The target is a DNA-binding protein from Streptomycetaceae.

Target sequence: MTAKATRKAAIPTQAAPPSIESLERLTPERVVELGLTTHTASTLKKKAQRHQIHHHREGGVPTGRIYFTREDCAKNTAAEAFGPVALSA

Starting nanobody, numbered sequentially along the chain: QVKLEESGGGLVQAGRSLRLSCAASEHLSSMDVLGWFRQAPGKERESVAVIISSGYITSYADSVKGRFTISRDNAKKTLYLQMNSLKPEDTAVYYCAAAYFSIRWKSSWGQGTQVTVSS

Here is the predicted structure of the unmutated complex.
């Protein structure tokens, strides 16, 4: 008995890697899904609201929805990975 | 634990180019984040360029955008920083660093290479 192929909706998109444009406005949930953070989406939202990480707001206004650019993700990840580590061996 | 060793620093005239290399003891694809950092005398260390393991996501400090390029050669286990149109303000010790999301942070940093840009 062959297993049913019901994973179509859950098949990770095997499409080409996201274009640079699609990576420029990532929701907190999408950042987590893409493996670009160690935080949960909830944590990313809290940190962004407290101005503790690089982020953007839709429309550039304080009430806009939070999103992350590719650059935001790289800067946030670098800060967490390499933050206050002393340079002495 | 990975060992990182920078090379390629030196004294160079403003407007010229320099390429830094960082040799790693492990395959670069096994690291989640790779980056170049710099520290000028009396200043805090700052991020210069970062590449996430996929290779599709990079970030640069605003002061180096358009002039510096991070890249890697997986076959040679080497991370590069191509520095074009150098300015005296780029003078610093440059460090290579690597990190893993799933491992507690330990210093995975090179010893640094001095870059001095004269006018």
């Amino acid at each position: 008995m062959t297993a049913k192929a019901t994973r179509k909706a859950a098949i990770p998109t095997q499409a080409a890697p996201p274009s640079i444009e699609s990576l420029e406005r990532l929701t907190p949930e999408r950042v987590v899904e893409l493996g670009l953070t160690t935080h949960t989406a909830s944590t990313l939202k809290k940190k962004a609201q407290r101005h503790q990480i690089h982020h953007h707001r839709e429309g550039g206004v304080p009430t806009g929805r939070i999103y992350f650019t590719r650059e935001d993700c790289a800067k946030n990840t670098a800060a967490e990975a390499f933050g206050p580590v002393a340079l002495s061996a | 634990q990975v060992k990182l060793e920078e090379s390629g620093g030196g004294l160079v005239q403003a407007g010229r180019s320099l390429r830094l290399s960082c040799a790693a003891s492990e395959h670069l694809s096994s690291m989640d984040v790779l980056g170049w950092f710099r520290q000028a005398p009396g200043k805090e260390r700052e991020s210069v360029a970062v590449i996430i393991s996929s290779g599709y996501i990079t970030s640069y400090a605003d002061s180096v955008k358009g002039r510096f390029t991070i890249s890697r050669d997986n076959a040679k286990k080497t991370l590069y920083l191509q520095m074009n149109s150098l300015k005296p303000e780029d003078t610093a010790v440059y460090y290579c660093a690597a990190a893993y999301f799933s491992i507690r942070w330990k210093s995975s940093w090179g010893q640094g290479t001095q870059v001095t840009v004269s006018s």

All structures and binding effects here are computed estimates that only experiments could confirm.

The first candidate combines Y56L in CDR2 with A98T and A99N in CDR3, and its predicted binding drops. Neither it nor the starting nanobody has a reliably modelled position on the target, so contacts cannot explain the difference. The starting sequence remains the current lead.

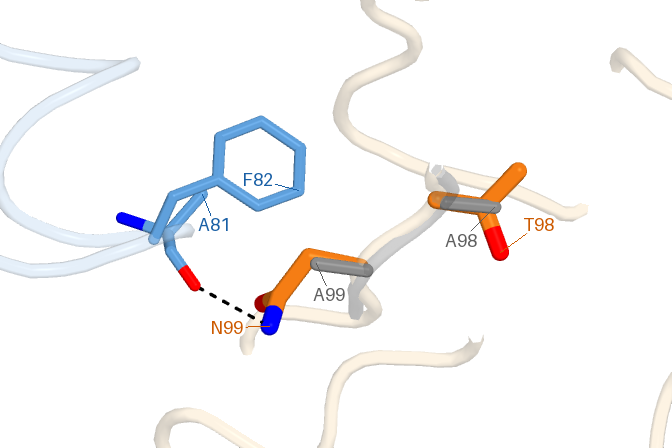
A98T and A99N near target Ala81 and Phe82, with the old binder overlaid on the new pose, old side chains in gray, new ones in orange and target residues in blue. The close-ups each come from a single predicted structure, whose polar contacts are dashed; the text follows the consensus of the predictions, so the two can differ.

The binder is changed by W105G in CDR3, with no net effect on predicted binding. Gly105 makes no lasting contact, and the uncertain starting pose leaves the tryptophan's role unknown. Trp105 is retained.

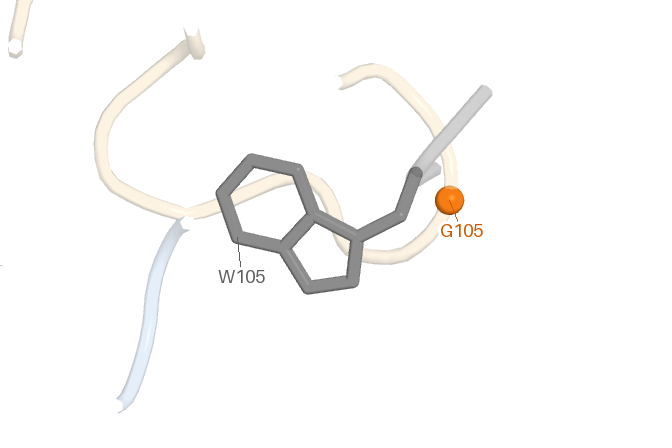
W105G, with the old binder overlaid on the new pose and no target residue close enough to show.

The S54V form is predicted to perform far better than the current lead. The complex now has a defined pose, in which Val54 of CDR2 rests against Leu36 in a target loop. Replacing a small polar side chain with a compact hydrophobic one plausibly gives this leucine a partner to bury against. This candidate becomes the current lead.

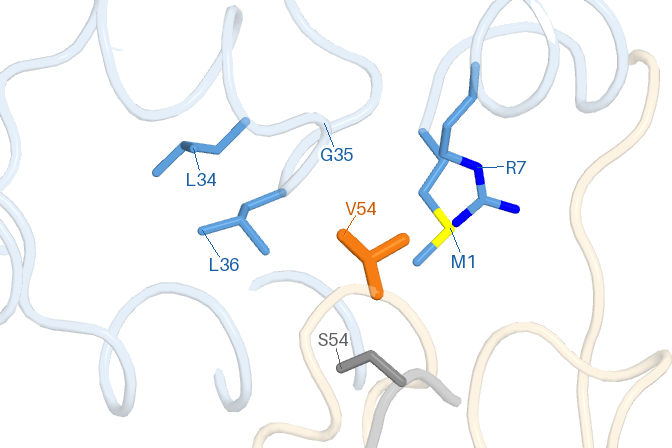
S54V beside target Leu34, Gly35 and Leu36.

Given V50Y and I57Y in CDR2 and S102L in CDR3, predicted binding falls sharply. In the current lead, Val50 grazes target Ala74 and Ala78, Ile57 lies against target Leu36 and Arg70, and Ser102 has no stable partner. The candidate loses its defined pose. The tyrosines may be too bulky, although no substitution is tested separately.

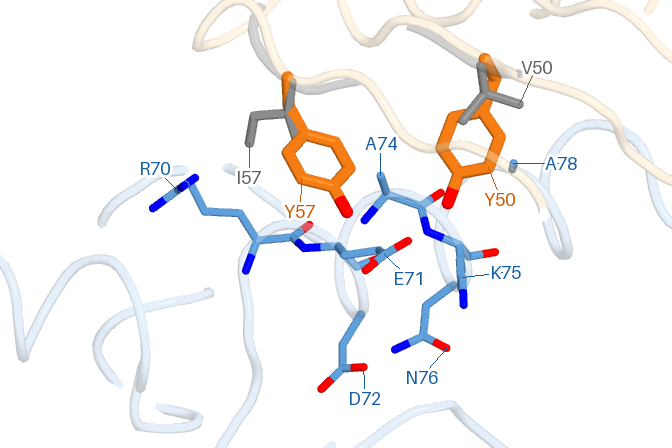
V50Y and I57Y overlaid on the earlier pose, near target Arg70, Glu71, Ala74 and Ala78.

The next substitution is Y100F in CDR3, and what follows is impaired binding in the model. Neither ring holds a contact with the target. Elsewhere, binder Ala99 gains target Ala81 while binder Val33 loses target Ala78. Removing the hydroxyl may act indirectly, but the contacts offer no clear explanation.

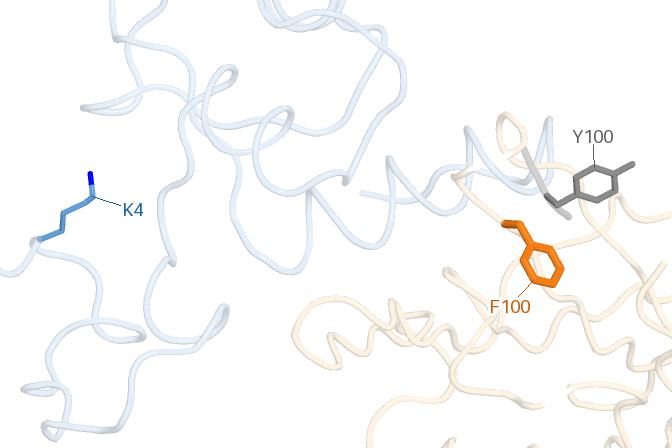
Y100F with target Lys4.

With I52G in CDR2 and F101L in CDR3, the binder is predicted to perform far worse than the current lead. Ile52 lies against Ala74 and Thr77 on a target helix, and glycine gives up that packing. Leu101 still meets target Thr38, as Phe101 does, which makes position 52 the likelier cause. The pose also shifts, separating binder Val33, Arg45 and Ile57 from target Ala81, Val85 and Leu36, respectively.

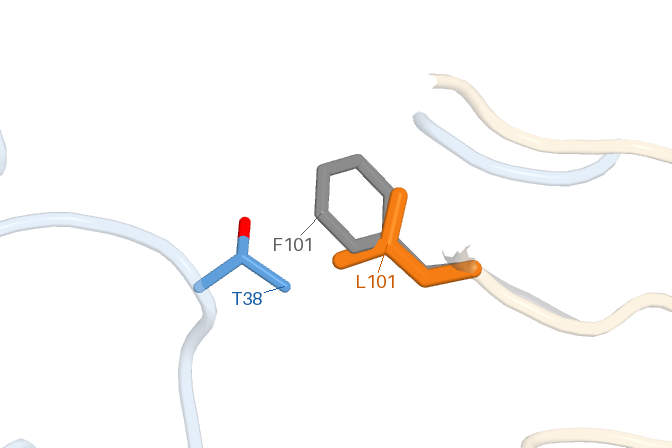
F101L beside target Thr38, with the old binder overlaid on the new pose.

Modelled binding drops steeply given V33F, I57A and A99L, one in each CDR. In the current lead, Val33 nestles against target Ala78, Ala81 and Phe82, Ala99 also meets Phe82, and Ile57 covers target Leu36 and Arg70. No dependable pose survives. Crowding near Phe82 and lost packing at position 57 could both contribute.

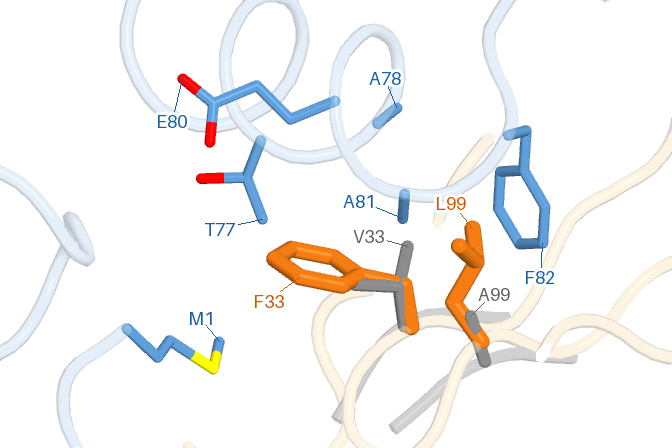
V33F and A99L overlaid on the earlier pose, near target Ala78, Ala81 and Phe82.

The binder is changed by V33F alone, and the predicted impairment is severe. The pose again becomes uncertain, so this substitution is sufficient to disrupt the modelled complex. Target Ala78 and Ala81 have only methyl side chains, which let the helix approach Val33 closely and probably leave no room for a phenyl ring.

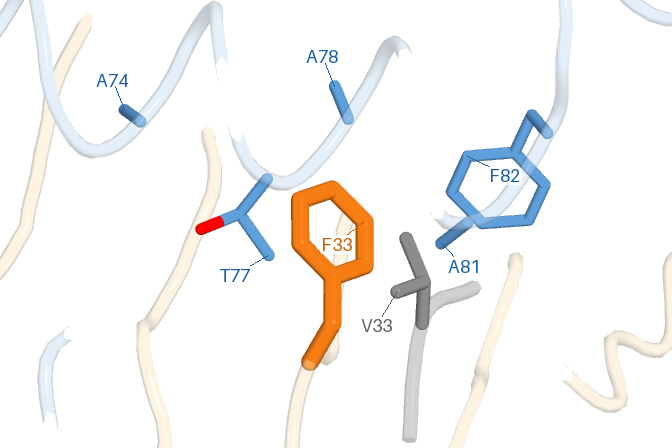
V33F with target Thr77, Ala78, Ala81 and Phe82.

The form carrying D32Y in CDR1 and I52L in CDR2 is expected to bind better than the current lead. Asp32 has no persistent contact, whereas Tyr32 hydrogen-bonds to the backbone of target Gly35 and Thr37 and leans on target Thr77. Leu52 preserves the packing on target Ala74 and Thr77. As the pose adjusts, binder Val33 trades target Ala78 and Ala81 for Thr77, and binder Arg45 leaves target Val85. Tyrosine's combination of a ring and a hydroxyl may suit this meeting of loop and helix, though its effect is not isolated. Both substitutions are carried forward.

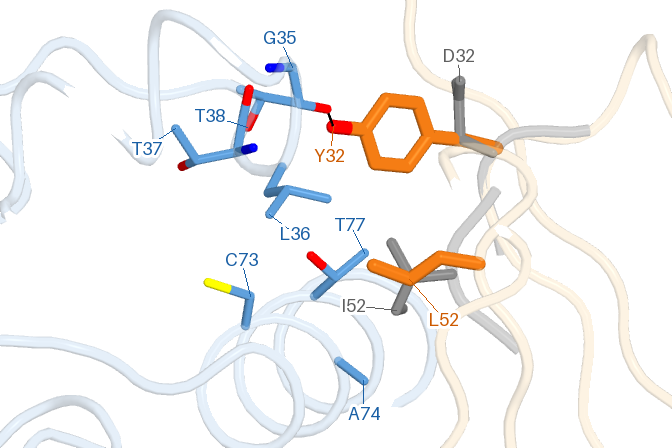
D32Y and I52L near target Gly35, Thr37, Ala74 and Thr77, with the old binder overlaid on the new pose.

Given S59A in CDR2 and A99K in CDR3, predicted binding declines. Ser59 only brushes target Glu71, Ala74 and Lys75, while Ala59 packs against Lys75. Lys99 keeps the alanine's contact with target Phe82 and adds Ala81. However, the binder shifts, losing the Tyr32 hydrogen bonds and the contact of Phe101 with target Thr38. The local gains seem not to repay these losses at the target loop.

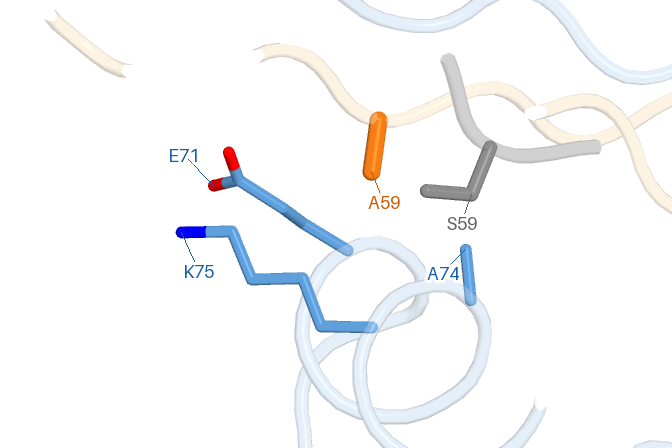
S59A beside target Glu71, Ala74 and Lys75.

The substitutions V50I and S59Y, both in CDR2, bring a predicted impairment. Val50 now packs on target Ala74 and Ala78, but Ile50 retains only Ala78. Tyr59 lies against target Glu71 and Lys75, which serine merely skims. The shifted pose also relieves a like-charge approach between binder Lys65 and target Lys75. These apparent benefits may be outweighed by a poorer fit against the helix.

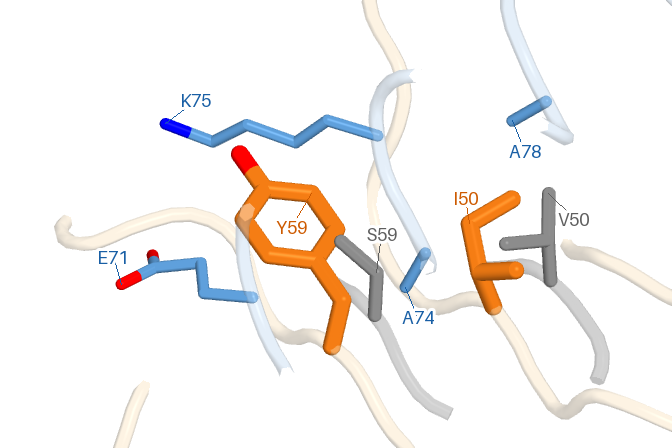
V50I and S59Y with target Glu71, Ala74, Lys75 and Ala78.

Against the target, the form with L34M, I57P and S102T, one in each CDR, is predicted to outperform the current lead. Met34 lightly touches target Phe82, where the leucine has no regular contact. Pro57 keeps the isoleucine's packing on target Leu36 and Arg70, and Thr102, like serine, has no steady partner. The pose shifts so that binder Val33 regains target Ala78, Leu52 reaches target Cys73, and Ser59 settles against target Lys75. Proline may stiffen CDR2 helpfully, but the credit cannot be divided. All three substitutions enter the current lead.

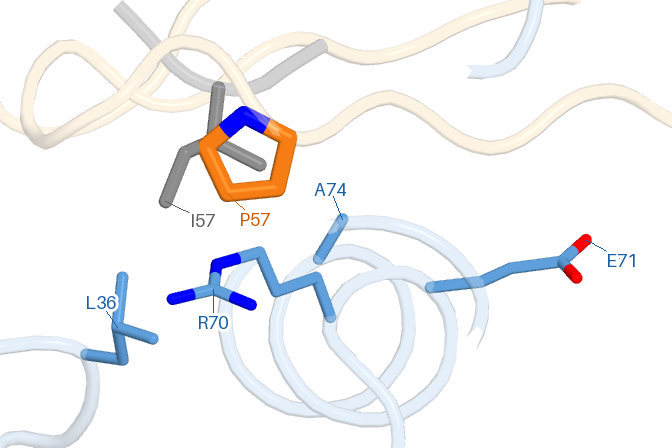
I57P with target Leu36, Arg70, Glu71 and Ala74.

Predicted binding falls heavily given F101T, I103G and K106N in CDR3, and the pose becomes unreliable. Of the original residues, only Phe101 has a consistent partner, target Thr38. Losing its ring may matter, as may the extra loop flexibility that glycine allows.

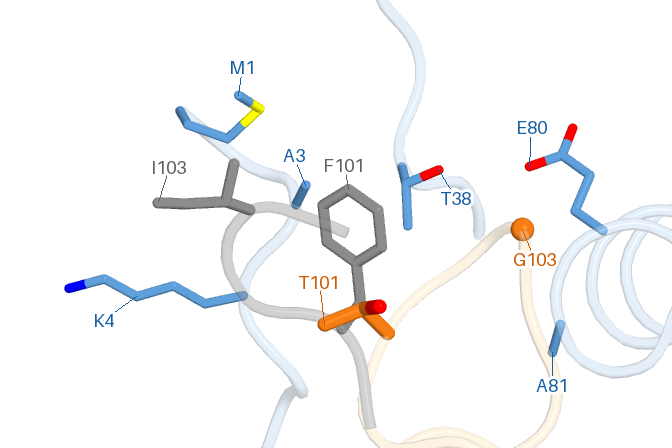
F101T and I103G overlaid on the earlier pose, near target Thr38, Glu80 and Ala81.

The binder is changed by V33I in CDR1 with I103G and W105G in CDR3, and weaker binding is predicted. Ile33 keeps the valine's contacts with target Thr77, Ala78 and Phe82. Gly103 forms a new backbone-to-backbone hydrogen bond with target Glu80. In the current lead, though, Trp105 spans target Thr38, Thr77, Glu80 and Ala81, and glycine abandons them all. In the shifted pose, binder Val54 gains target Gly35 and Thr102 hydrogen-bonds to target Thr38, but binder Leu52, Ser59 and Phe101 each lose packing. The new contacts probably cannot replace the broad indole ring.

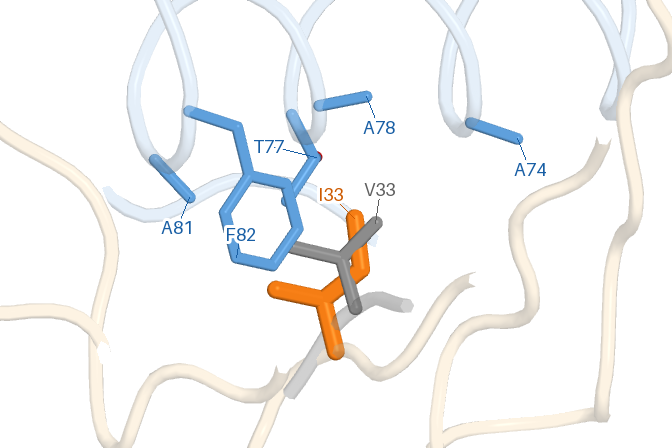
V33I with target Thr77, Ala78 and Phe82.

The A97F form is computed to bind far worse than the current lead. Ala97, at the base of CDR3, sits against target Phe82, and with phenylalanine there the binder has no trustworthy pose. Aromatic rings can pair well, but this one probably fills the space that the target's ring needs.

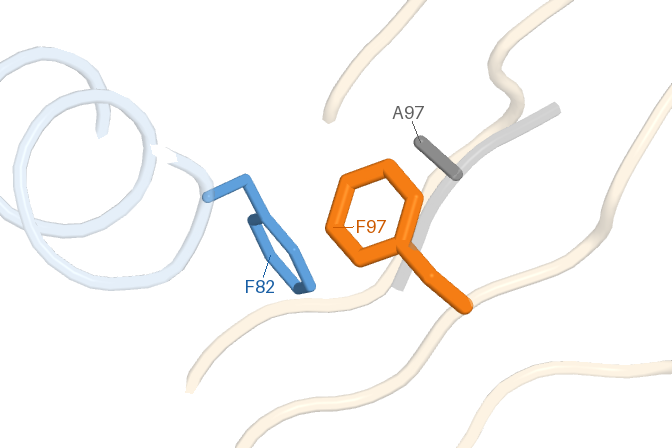
A97F beside target Phe82.

Given V54W in CDR2, predicted binding drops markedly. Valine's contact with target Leu36 disappears, and tryptophan finds no lasting replacement. The shifted pose eases the like-charge approach of binder Lys65 to target Lys75, evidently without compensating. Since valine also surpasses serine here, the site appears to favor a side chain that is both hydrophobic and compact.

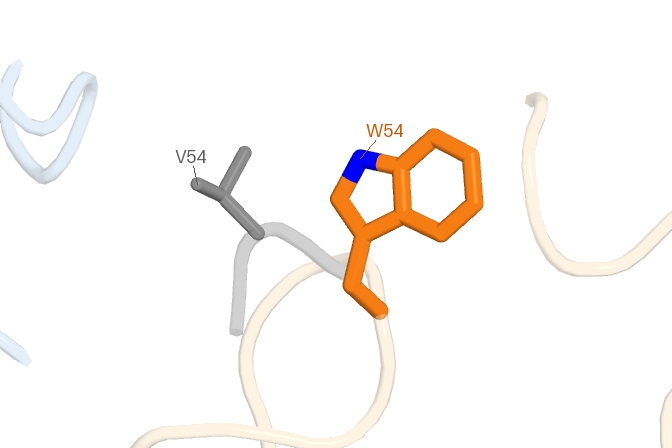
V54W, with the old binder overlaid on the new pose and no target residue near enough to show.

The binder receives S30R in CDR1 and Y56E in CDR2, with no net effect predicted. The pose moves, but neither position engages the target steadily before or after. Charges without partners plausibly contribute little, and the current lead stands.

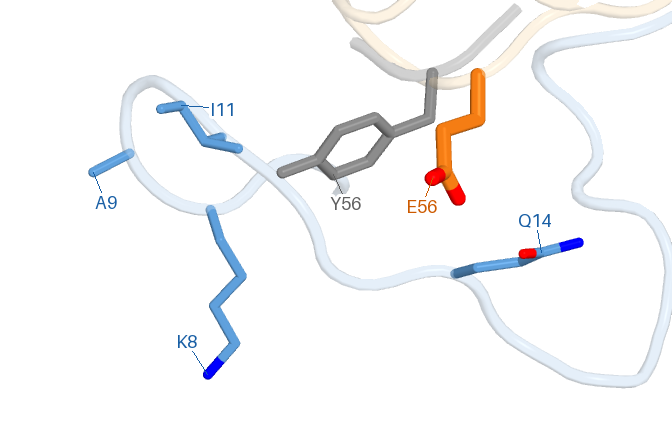
Y56E with target Lys8, Ala9, Ile11 and Gln14.

With F101S and W105G in CDR3, the candidate is expected to perform far worse than the current lead. Ser101 only grazes target Ala81 instead of packing on Thr38, and Gly105 loses all the tryptophan's contacts. In the shifted pose, binder Thr102 hydrogen-bonds to target Thr38 and meets Glu80, apparently a poor exchange for both rings. That W105G is neutral in the starting nanobody suggests the tryptophan may matter only once the binder is well seated.

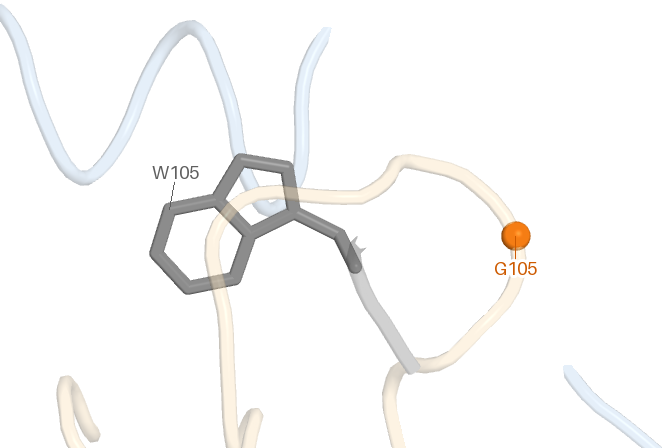
W105G, with the old binder overlaid on the new pose and no target residue within drawing range.

The best design overall carries D32Y, L34M, I52L, S54V, I57P and S102T. It has a confidently modelled interface and is predicted to bind far better than the starting nanobody.

Its sequence is: QVKLEESGGGLVQAGRSLRLSCAASEHLSSMYVMGWFRQAPGKERESVAVILSVGYPTSYADSVKGRFTISRDNAKKTLYLQMNSLKPEDTAVYYCAAAYFTIRWKSSWGQGTQVTVSS

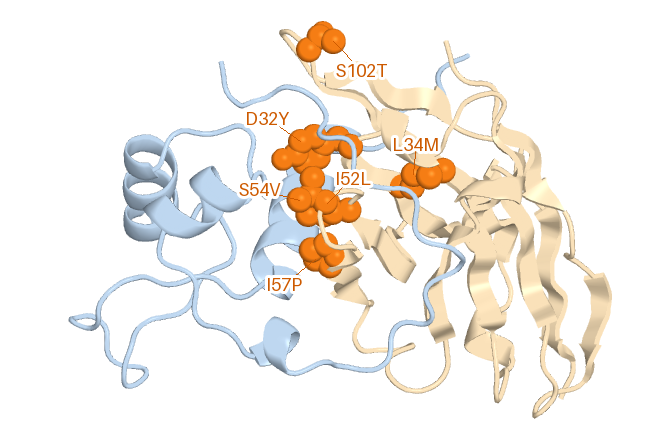
The whole complex, with the target in pale blue, the binder in pale orange and side chains that differ from the start as orange spheres.

The predictions favor a close, largely hydrophobic fit to the target's helical surface from Arg70 to Phe82 and its loop from Gly35 to Thr38. Along the helix, medium aliphatic side chains suit binder positions 33, 50 and 52, facing target Ala74, Thr77 and Ala78. Target Phe82 is accommodated by the binder's small Ala97, Ala99 and Ser107, together with framework Phe37 and Trp109. At the edges, binder Arg45 meets target Val85, and binder Lys65 forms a salt bridge with target Glu71 despite the nearby Lys75.

At the target loop, the models favor compact nonpolar residues against Leu36, as binder Val54 and Pro57 provide. Aromatic residues suit the region around target Thr38, where binder Tyr32 hydrogen-bonds to the loop backbone, Phe101 packs on the threonine, and Trp105 bridges loop and helix.

The clearest things to avoid, according to the predictions, are large rings at binder positions 33, 54 and 97. Combinations that strip the side chain from position 52, or the rings from 101 and 105, also fare poorly, and extra local contacts are not favored when they come at the expense of the hold on the target loop.